The starting design was a 118-residue nanobody (VHH) directed at Ten1, a subunit of the CST complex, from Dothideomycetes.

Target sequence: MSGPVPSNLVLLGDLGKCAPGTKVRFLGCVEEYVIKTGTLRLKHDFSASSAPVVANVDIEHVLERVKRSDLELGTWLNVIGHVEHRPEKGVFIQAVAIWDAGNVDLKAYEKAVEKRKEVG

Starting design: QVQLVESGGGLVQAGGSLRLSCAASGSTSGILNMGWYRQAPGKQRDFLAVILKIGITDYADSVKGRFTISRDNAKNTAYLQMNSLKVEDTAVYYCAAGRSARLEFDYWGQGTQVTVSS

Backbone model:
């Protein structure tokens, strides 16, 4: 049996560049939960950009472990999941783990992601 | 399996209120969502409201502000509080439940008639 696949630490804004099936870890802030599709929308705005990037996270397989407080607007979450490309809906993340990031240092996180890109 | 039994339907005058209940019995531990639909004669079954086990809700635009869904997880029961009722709310109201975090339902009740008179 195979062991756990290491996740790639990425910025939320770069999720669209990941190949389908890639196991990623990223940080995002809760914007809303859309019951109609079972989709958690997370945002991440590290720049003075006028258009925040939104990640679509399918939480169906982790919902029983998620607390209501984890889904409140403005909560920062760690997400581990697999990238899915849905033809009509774009890039989704099929979550395997979600947990509250607490007092996250966004600049340290961003720097850690950039350091991983340099090492390759 | 899961059985859903609706109650609380009946005749009510326009402007009035009614509270529907839906009791789930059987293998209820896997139920993640409960919801309400209605169907008037000759029309499609329309979504009204859904509530997740963790308490998150959503509503059809046509009933926002008038209808409130709630649930008692200990009793495996969902409720639909319907206020400011209109004649066009006349329909058979169906309870639904499922093992999904989305609008997908595995179980349906037999329905309860709600009639709103002018």
């Amino acid at each position: 049996m195979s062991g756990p696949v290491p996740s790639n630490l990425v910025l939320l804004g770069d999720l669209g560049k990941c190949a389908p099936g890639t196991k990623v870890r990223f940080l995002g802030c809760v914007e809303e939960y859309v019951i109609k599709t079972g989709t958690l929308r997370l945002k991440h705005d590290f720049s003075a950009s006028s258009a925040p990037v939104v990640a679509n996270v399918d939480i169906e397989h982790v919902l029983e472990r998620v607390k209501r407080s984890d889904l409140e607007l403005g909560t920062w979450l760690n997400v581990i999941g697999h990238v899915e490309h849905r033809p009509e809906k774009g890039v989704f993340i099929q979550a395997v783990a979600i947990w509250d990031a607490g007092n996250v240092d966004l600049k340290a996180y961003e720097k850690a992601v950039e350091k991983r890109k340099e090492v390759g | 399996q899961v059985q859903l039994v609706e109650s609380g339907g009946g005749l009510v005058q326009a402007g009035g209120s009614l509270r529907l209940s839906c009791a789930a019995s059987g293998s209820t531990s896997g139920i993640l969502n409960m919801g309400w639909y209605r169907q008037a004669p000759g029309k499609q079954r329309d979504f009204l409201a859904v509530i997740l086990k963790i308490g998150i809700t959503d509503y059809a635009d046509s009933v926002k502000g008038r209808f409130t869904i709630s649930r008692d997880n200990a009793k495996n029961t969902a409720y639909l509080q319907m206020n400011s009722l209109k004649v066009e709310d006349t329909a058979v109201y169906y309870c639904a439940a499922g093992r999904s975090a989305r609008l997908e339902f595995d179980y349906w009740g037999q329905g309860t008639q709600v009639t709103v008179s002018s």

Residues are numbered sequentially along each chain, not by an antibody scheme. All structures and outcomes here come from computer prediction, and none was measured in a lab.

The nanobody sat on the target through all three CDRs. In CDR2, V50, L52, I56 and D58 gathered around the target's loop residue I35, with L52 and I56 also touching target Y33 and I56 reaching target L71. Binder I54 lay against the helical target residue L63, and binder G55 made a backbone hydrogen bond to target R68. From CDR1, L32 contacted target L63 and E64. In CDR3, A101 made a backbone hydrogen bond to target Y33, R102 rested on target T37 and formed salt bridges with target D58 and E60, and L103 leaned on target K36.

Each trial made substitutions in the baseline, the best design up to that point.

## Trial 1: V50D and A101L

Combining V50D in CDR2 with A101L in CDR3 was predicted to weaken binding. Binder V50 had packed against target I35, and A101 had hydrogen-bonded to target Y33, but the variant had no reliable bound pose. A charge beside an isoleucine or extra bulk at a close backbone contact could each be responsible. Neither substitution was kept.

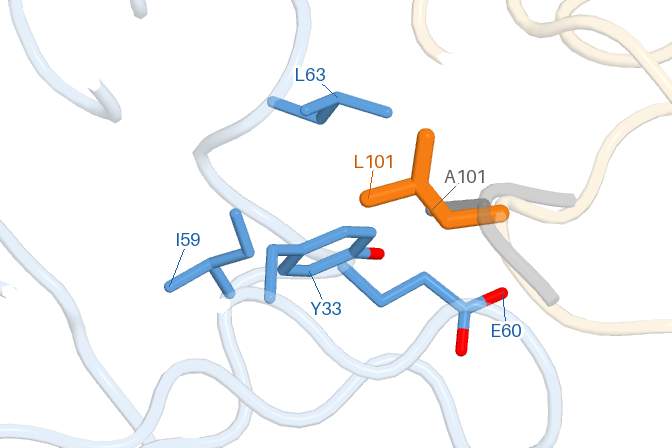
A101L, with the variant laid onto the earlier design's pose, showing the old side chain in gray, the new one in orange and target Y33, I59, E60 and L63 in blue. Dashes in these pictures mark polar contacts in a single prediction; the discussion ignores those that don't recur across predictions.

## Trial 2: I54G and A101S

With I54G and A101S, predicted binding was weaker. Glycine removed the side chain that had met target L63, while serine added a hydroxyl where the binder approached target Y33. No dependable complex emerged, so the two effects could not be separated, and both substitutions were dropped.

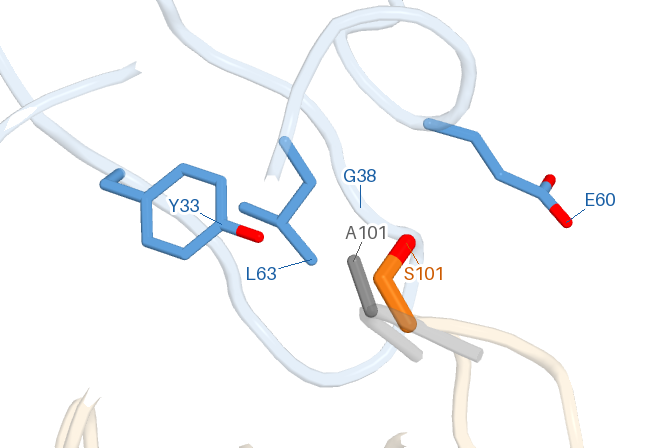
A101S near target Y33, G38, E60 and L63.

## Trial 3: I54T

I54T alone was predicted to bind more weakly and was set aside. Isoleucine had rested on target L63, whereas the threonine variant could not be placed on the target with confidence. Threonine is similarly branched but smaller and more polar, which suggested that this CDR2 position needed more hydrocarbon surface.

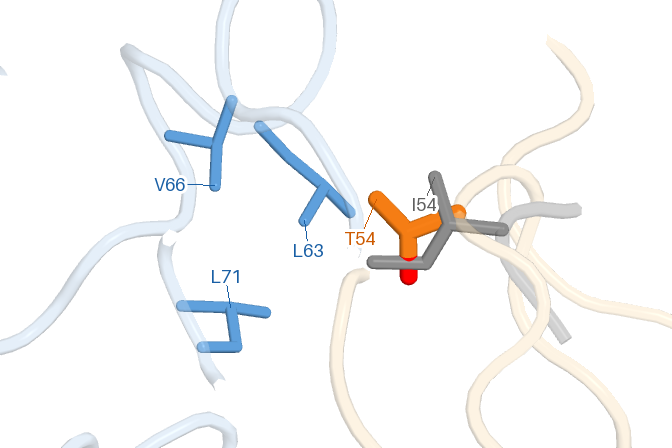
I54T with target L63, V66 and L71.

## Trial 4: I56F

After I56F in CDR2, predicted binding was essentially unchanged. The phenylalanine kept isoleucine's contacts with target Y33 and L71 but lost the one with I35. The patch apparently accommodated a ring without rewarding it, and the starting design remained the baseline.

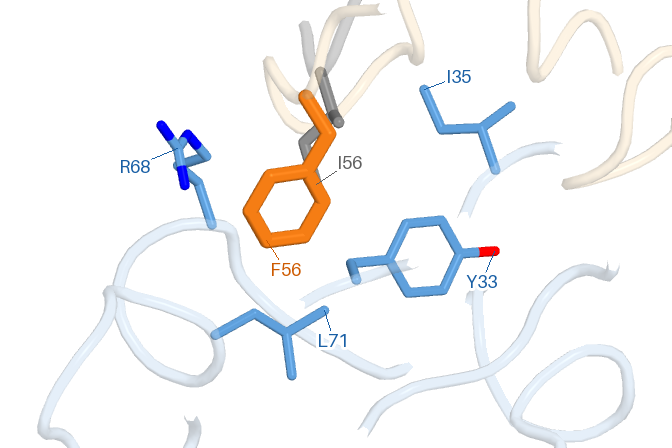
I56F among target Y33, I35, R68 and L71.

## Trial 5: L103G

The L103G variant was expected to be a weaker binder and was not kept. The leucine had lain against target K36, whose long aliphatic stem offers a hydrophobic surface. With glycine there was no convincing pose, perhaps because that packing was gone or because CDR3 had become more flexible.

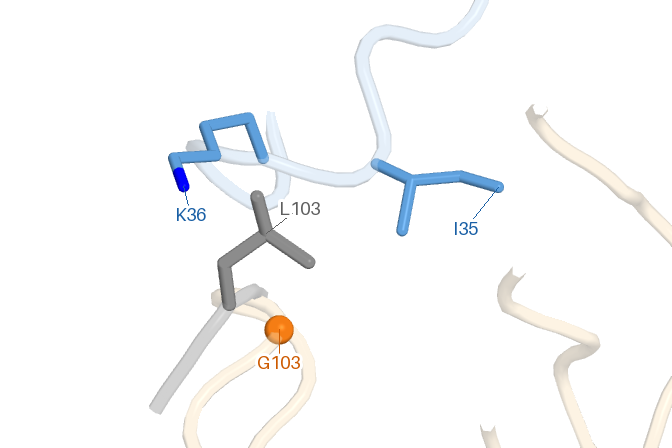
L103G beside target I35 and K36.

## Trial 6: D58N and R99N

Predicted binding was reduced by the pair D58N and R99N. Binder D58 had touched target I35, and binder R99 had only grazed target E60. Each substitution removed a charge, but the variant gave no trustworthy arrangement from which to judge which mattered. The baseline stayed as it was.

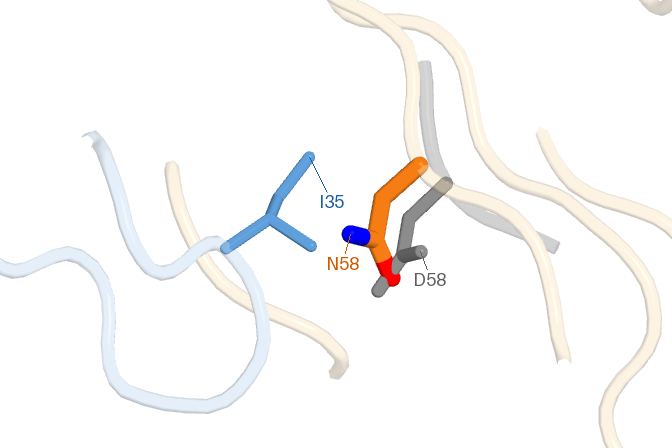
Binder D58N next to target I35.

## Trial 7: I56L

I56L was predicted to strengthen binding. Leucine contacted target Y33 and L71 and gave up isoleucine's contact with I35. Phenylalanine had done the same without benefit, so the contacts alone did not explain the gain; leucine's shape may simply have fitted better. This variant became the baseline.

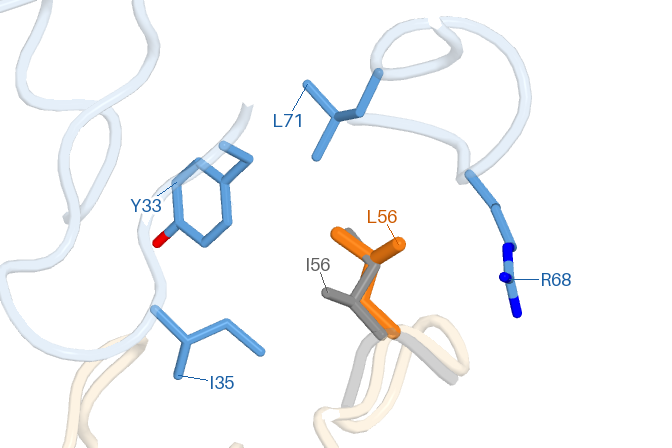
I56L with target Y33, I35, R68 and L71.

## Trial 8: L32Y and I54L

Together, L32Y and I54L were predicted to bind much more tightly. In CDR1, tyrosine kept leucine's contact with target L63 but not the one with E64. In the baseline, binder I54 had only skimmed target L63, V66, R68 and L71. Its replacement settled against V66, K67 and R68 and made a backbone hydrogen bond to R68.

Elsewhere, the binder's framework residue F47 met target K36, and binder A101 gained packing on target Y33 and a backbone hydrogen bond to target E60. The whole interface seemed to have seated better, though neither substitution could be credited alone. Both joined I56L in the new baseline.

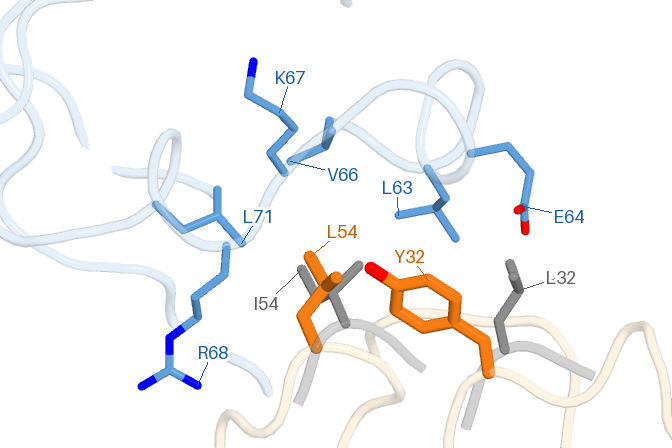
I54L and L32Y with target L63, E64, V66, K67, R68 and L71.

## Trial 9: Y32I

Y32I made predicted binding much weaker. Where tyrosine had packed on target L63, isoleucine hardly reached it. Binder L103 gained a backbone hydrogen bond with target I35, but binder F47, L54 and A101 lost packing on target K36, R68 and Y33, respectively. Hydrophobicity alone was apparently not enough at position 32, and the tyrosine stayed.

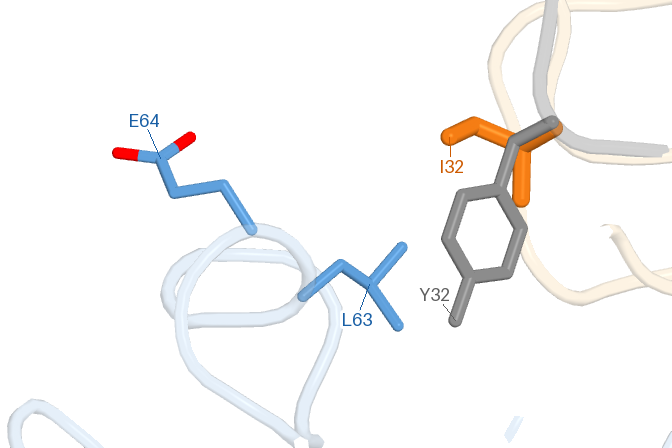
Y32I near target L63 and E64.

## Trial 10: L54Y and D58N

The variant carrying L54Y and D58N was expected to be a far weaker binder. The tyrosine retained leucine's contacts with target K67 and R68, including the backbone hydrogen bond, but lost V66. Binder D58 had by now formed a salt bridge with target K36, which asparagine could not maintain, although it still touched target I35. Either loss could have contributed, and neither substitution was carried forward.

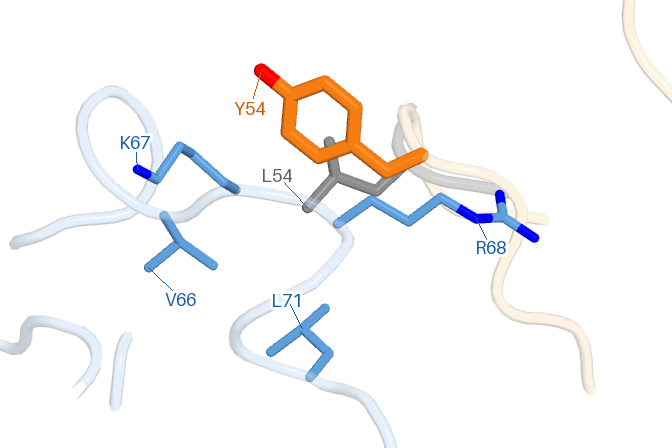
L54Y alongside target V66, K67, R68 and L71.

## Trial 11: Y32D and R102P

Y32D with R102P was predicted to weaken binding greatly, and the pair was discarded. Aspartate put a charge where the binder's ring had covered target L63. Proline removed the arginine that had paired with target D58 and E60, and would also constrain the CDR3 backbone. No credible bound structure remained to distinguish these effects.

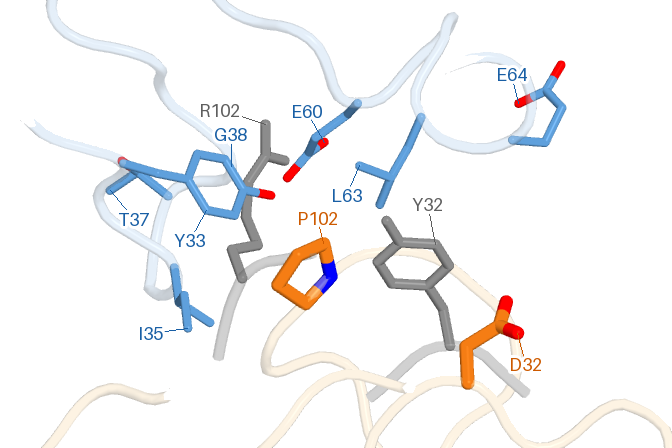
R102P and Y32D with target Y33, I35, T37, E60, L63 and E64.

## Trial 12: D58R

With D58R alone, predicted binding was sharply reduced. Arginine still touched target I35, but the salt bridge to target K36 disappeared, as did binder F47's contact with that lysine. New contacts between binder R102 and target T37 did not compensate. Reversing the charge probably turned attraction to K36 into repulsion, and the baseline kept its aspartate.

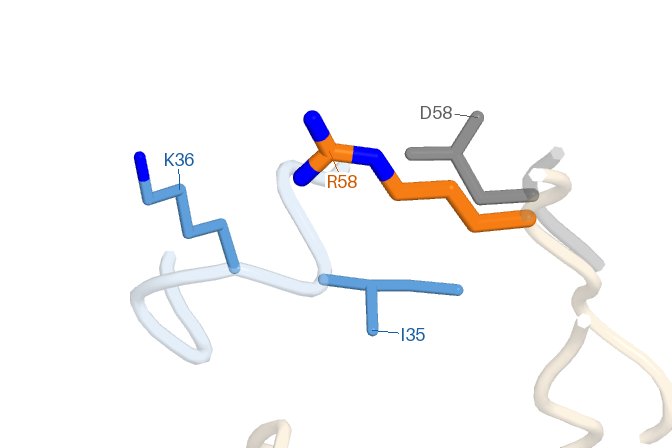
Binder D58R beside target I35 and K36.

## Trial 13: S100Y

S100Y in CDR3 left predicted binding about the same and was not adopted. Serine had hydrogen-bonded to target E60, which tyrosine merely brushed. Binder F47 also lost target K36, and binder A101 lost its packing on target Y33 and its hydrogen bond to target E60. These contacts therefore looked dispensable, and their loss was unlikely by itself to explain the drops in other trials.

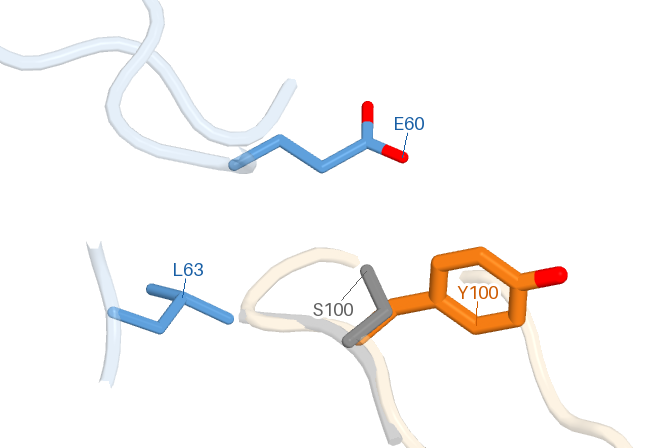
S100Y near target E60 and L63.

## Trial 14: Y32P and R99N

Predicted binding was far weaker with Y32P and R99N. Proline made no lasting contact with the target, giving up tyrosine's packing on target L63. At binder position 99, arginine and asparagine alike only grazed L63. The loss of the ring was the likelier cause, given the result of Y32I, but this pair did not isolate it. Both were dropped.

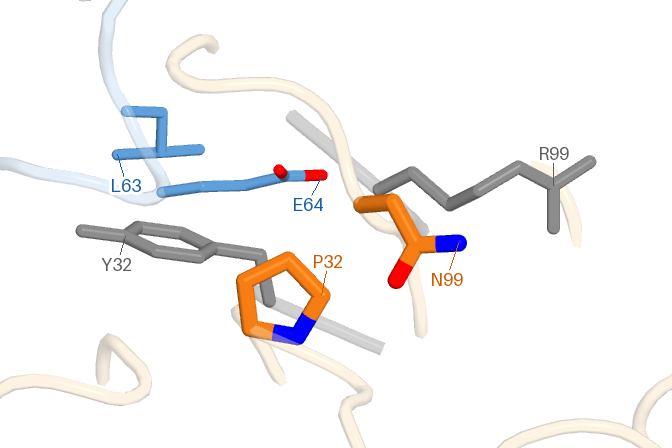
Y32P and R99N with target L63 and E64.

## Trial 15: D58Q and L103D

D58Q combined with L103D was predicted to bind much more weakly, leaving the baseline in place. Glutamine kept the contact with target I35 but lost the salt bridge to target K36. At binder position 103, leucine had packed on K36, while aspartate scarcely touched it or I35. An acid at this second position did not recreate the salt bridge, so both interactions with the lysine suffered at once.

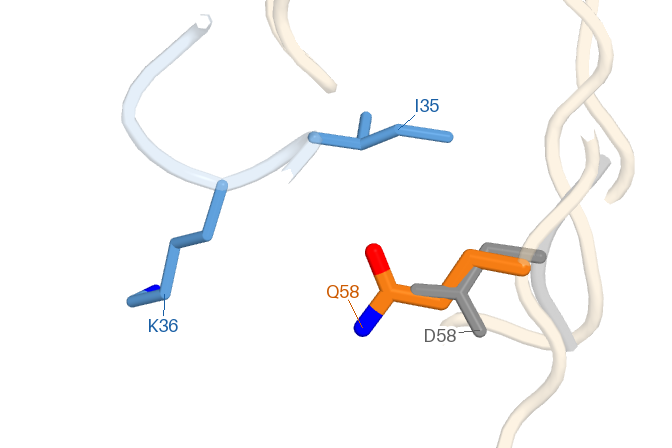
Binder D58Q near target I35 and K36.

## Trial 16: L52W and L56F

L52W and L56F together were predicted to weaken binding substantially and were not kept. Tryptophan stayed on target I35 but traded leucine's contact with target Y33 for K36. Phenylalanine retained target Y33, R68 and L71 and added I35, while binder V50 lost I35 and binder L54 lost its packing on R68. Two large rings may have crowded CDR2, although their separate effects were unresolved.

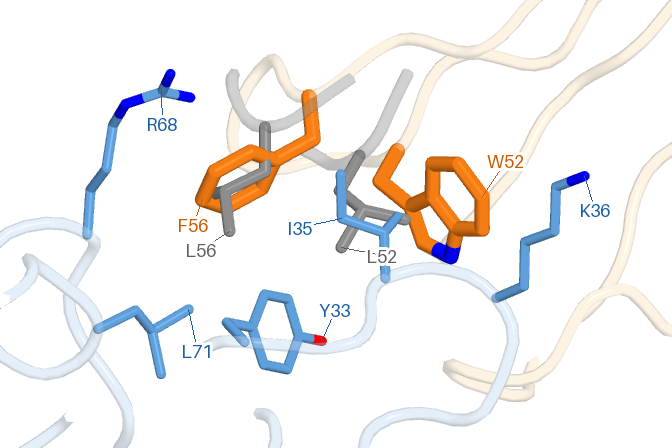
L56F and L52W among target Y33, I35, K36, R68 and L71.

## The final design

The best design overall came from trial 8 and carried L32Y, I54L and I56L. It had a confidently modelled interface and was predicted to bind much more tightly than the starting design.

Final sequence: QVQLVESGGGLVQAGGSLRLSCAASGSTSGIYNMGWYRQAPGKQRDFLAVILKLGLTDYADSVKGRFTISRDNAKNTAYLQMNSLKVEDTAVYYCAAGRSARLEFDYWGQGTQVTVSS

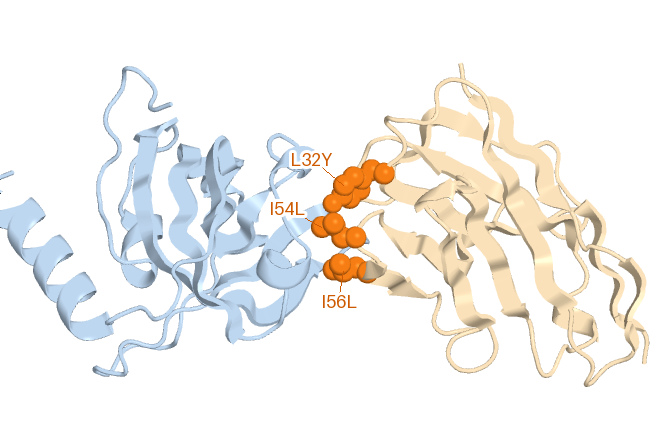
The whole final complex, with the target in pale blue, the binder in pale orange and the side chains that differ from the start as orange spheres.

## What the target favored

The predictions favored medium-sized aliphatic side chains across CDR2: V50 and L52 on target I35, L56 on target Y33, R68 and L71, and L54 along target V66 to R68. Leucine did best at binder position 56, and threonine was disfavored at 54. Added aromatic bulk in this loop never improved predicted binding. In CDR1, by contrast, the predictions favored tyrosine at position 32 to cover target L63, and isoleucine was a poor replacement.

Around that hydrophobic center, the predictions favored complementary charges. Target K36 was best met by an aspartate at binder position 58 and a leucine at 103, and every variant that replaced either had weaker predicted binding. Binder R102 paired with target D58 and E60, and a small A101 sat close to target Y33, though those positions were only changed alongside others. Binder position 100 tolerated tyrosine as well as serine. The clearest things to avoid, on these predictions, were a positive charge at binder position 58, stripping the side chain from 103, and giving up the hydrophobic packing at 32 or 54.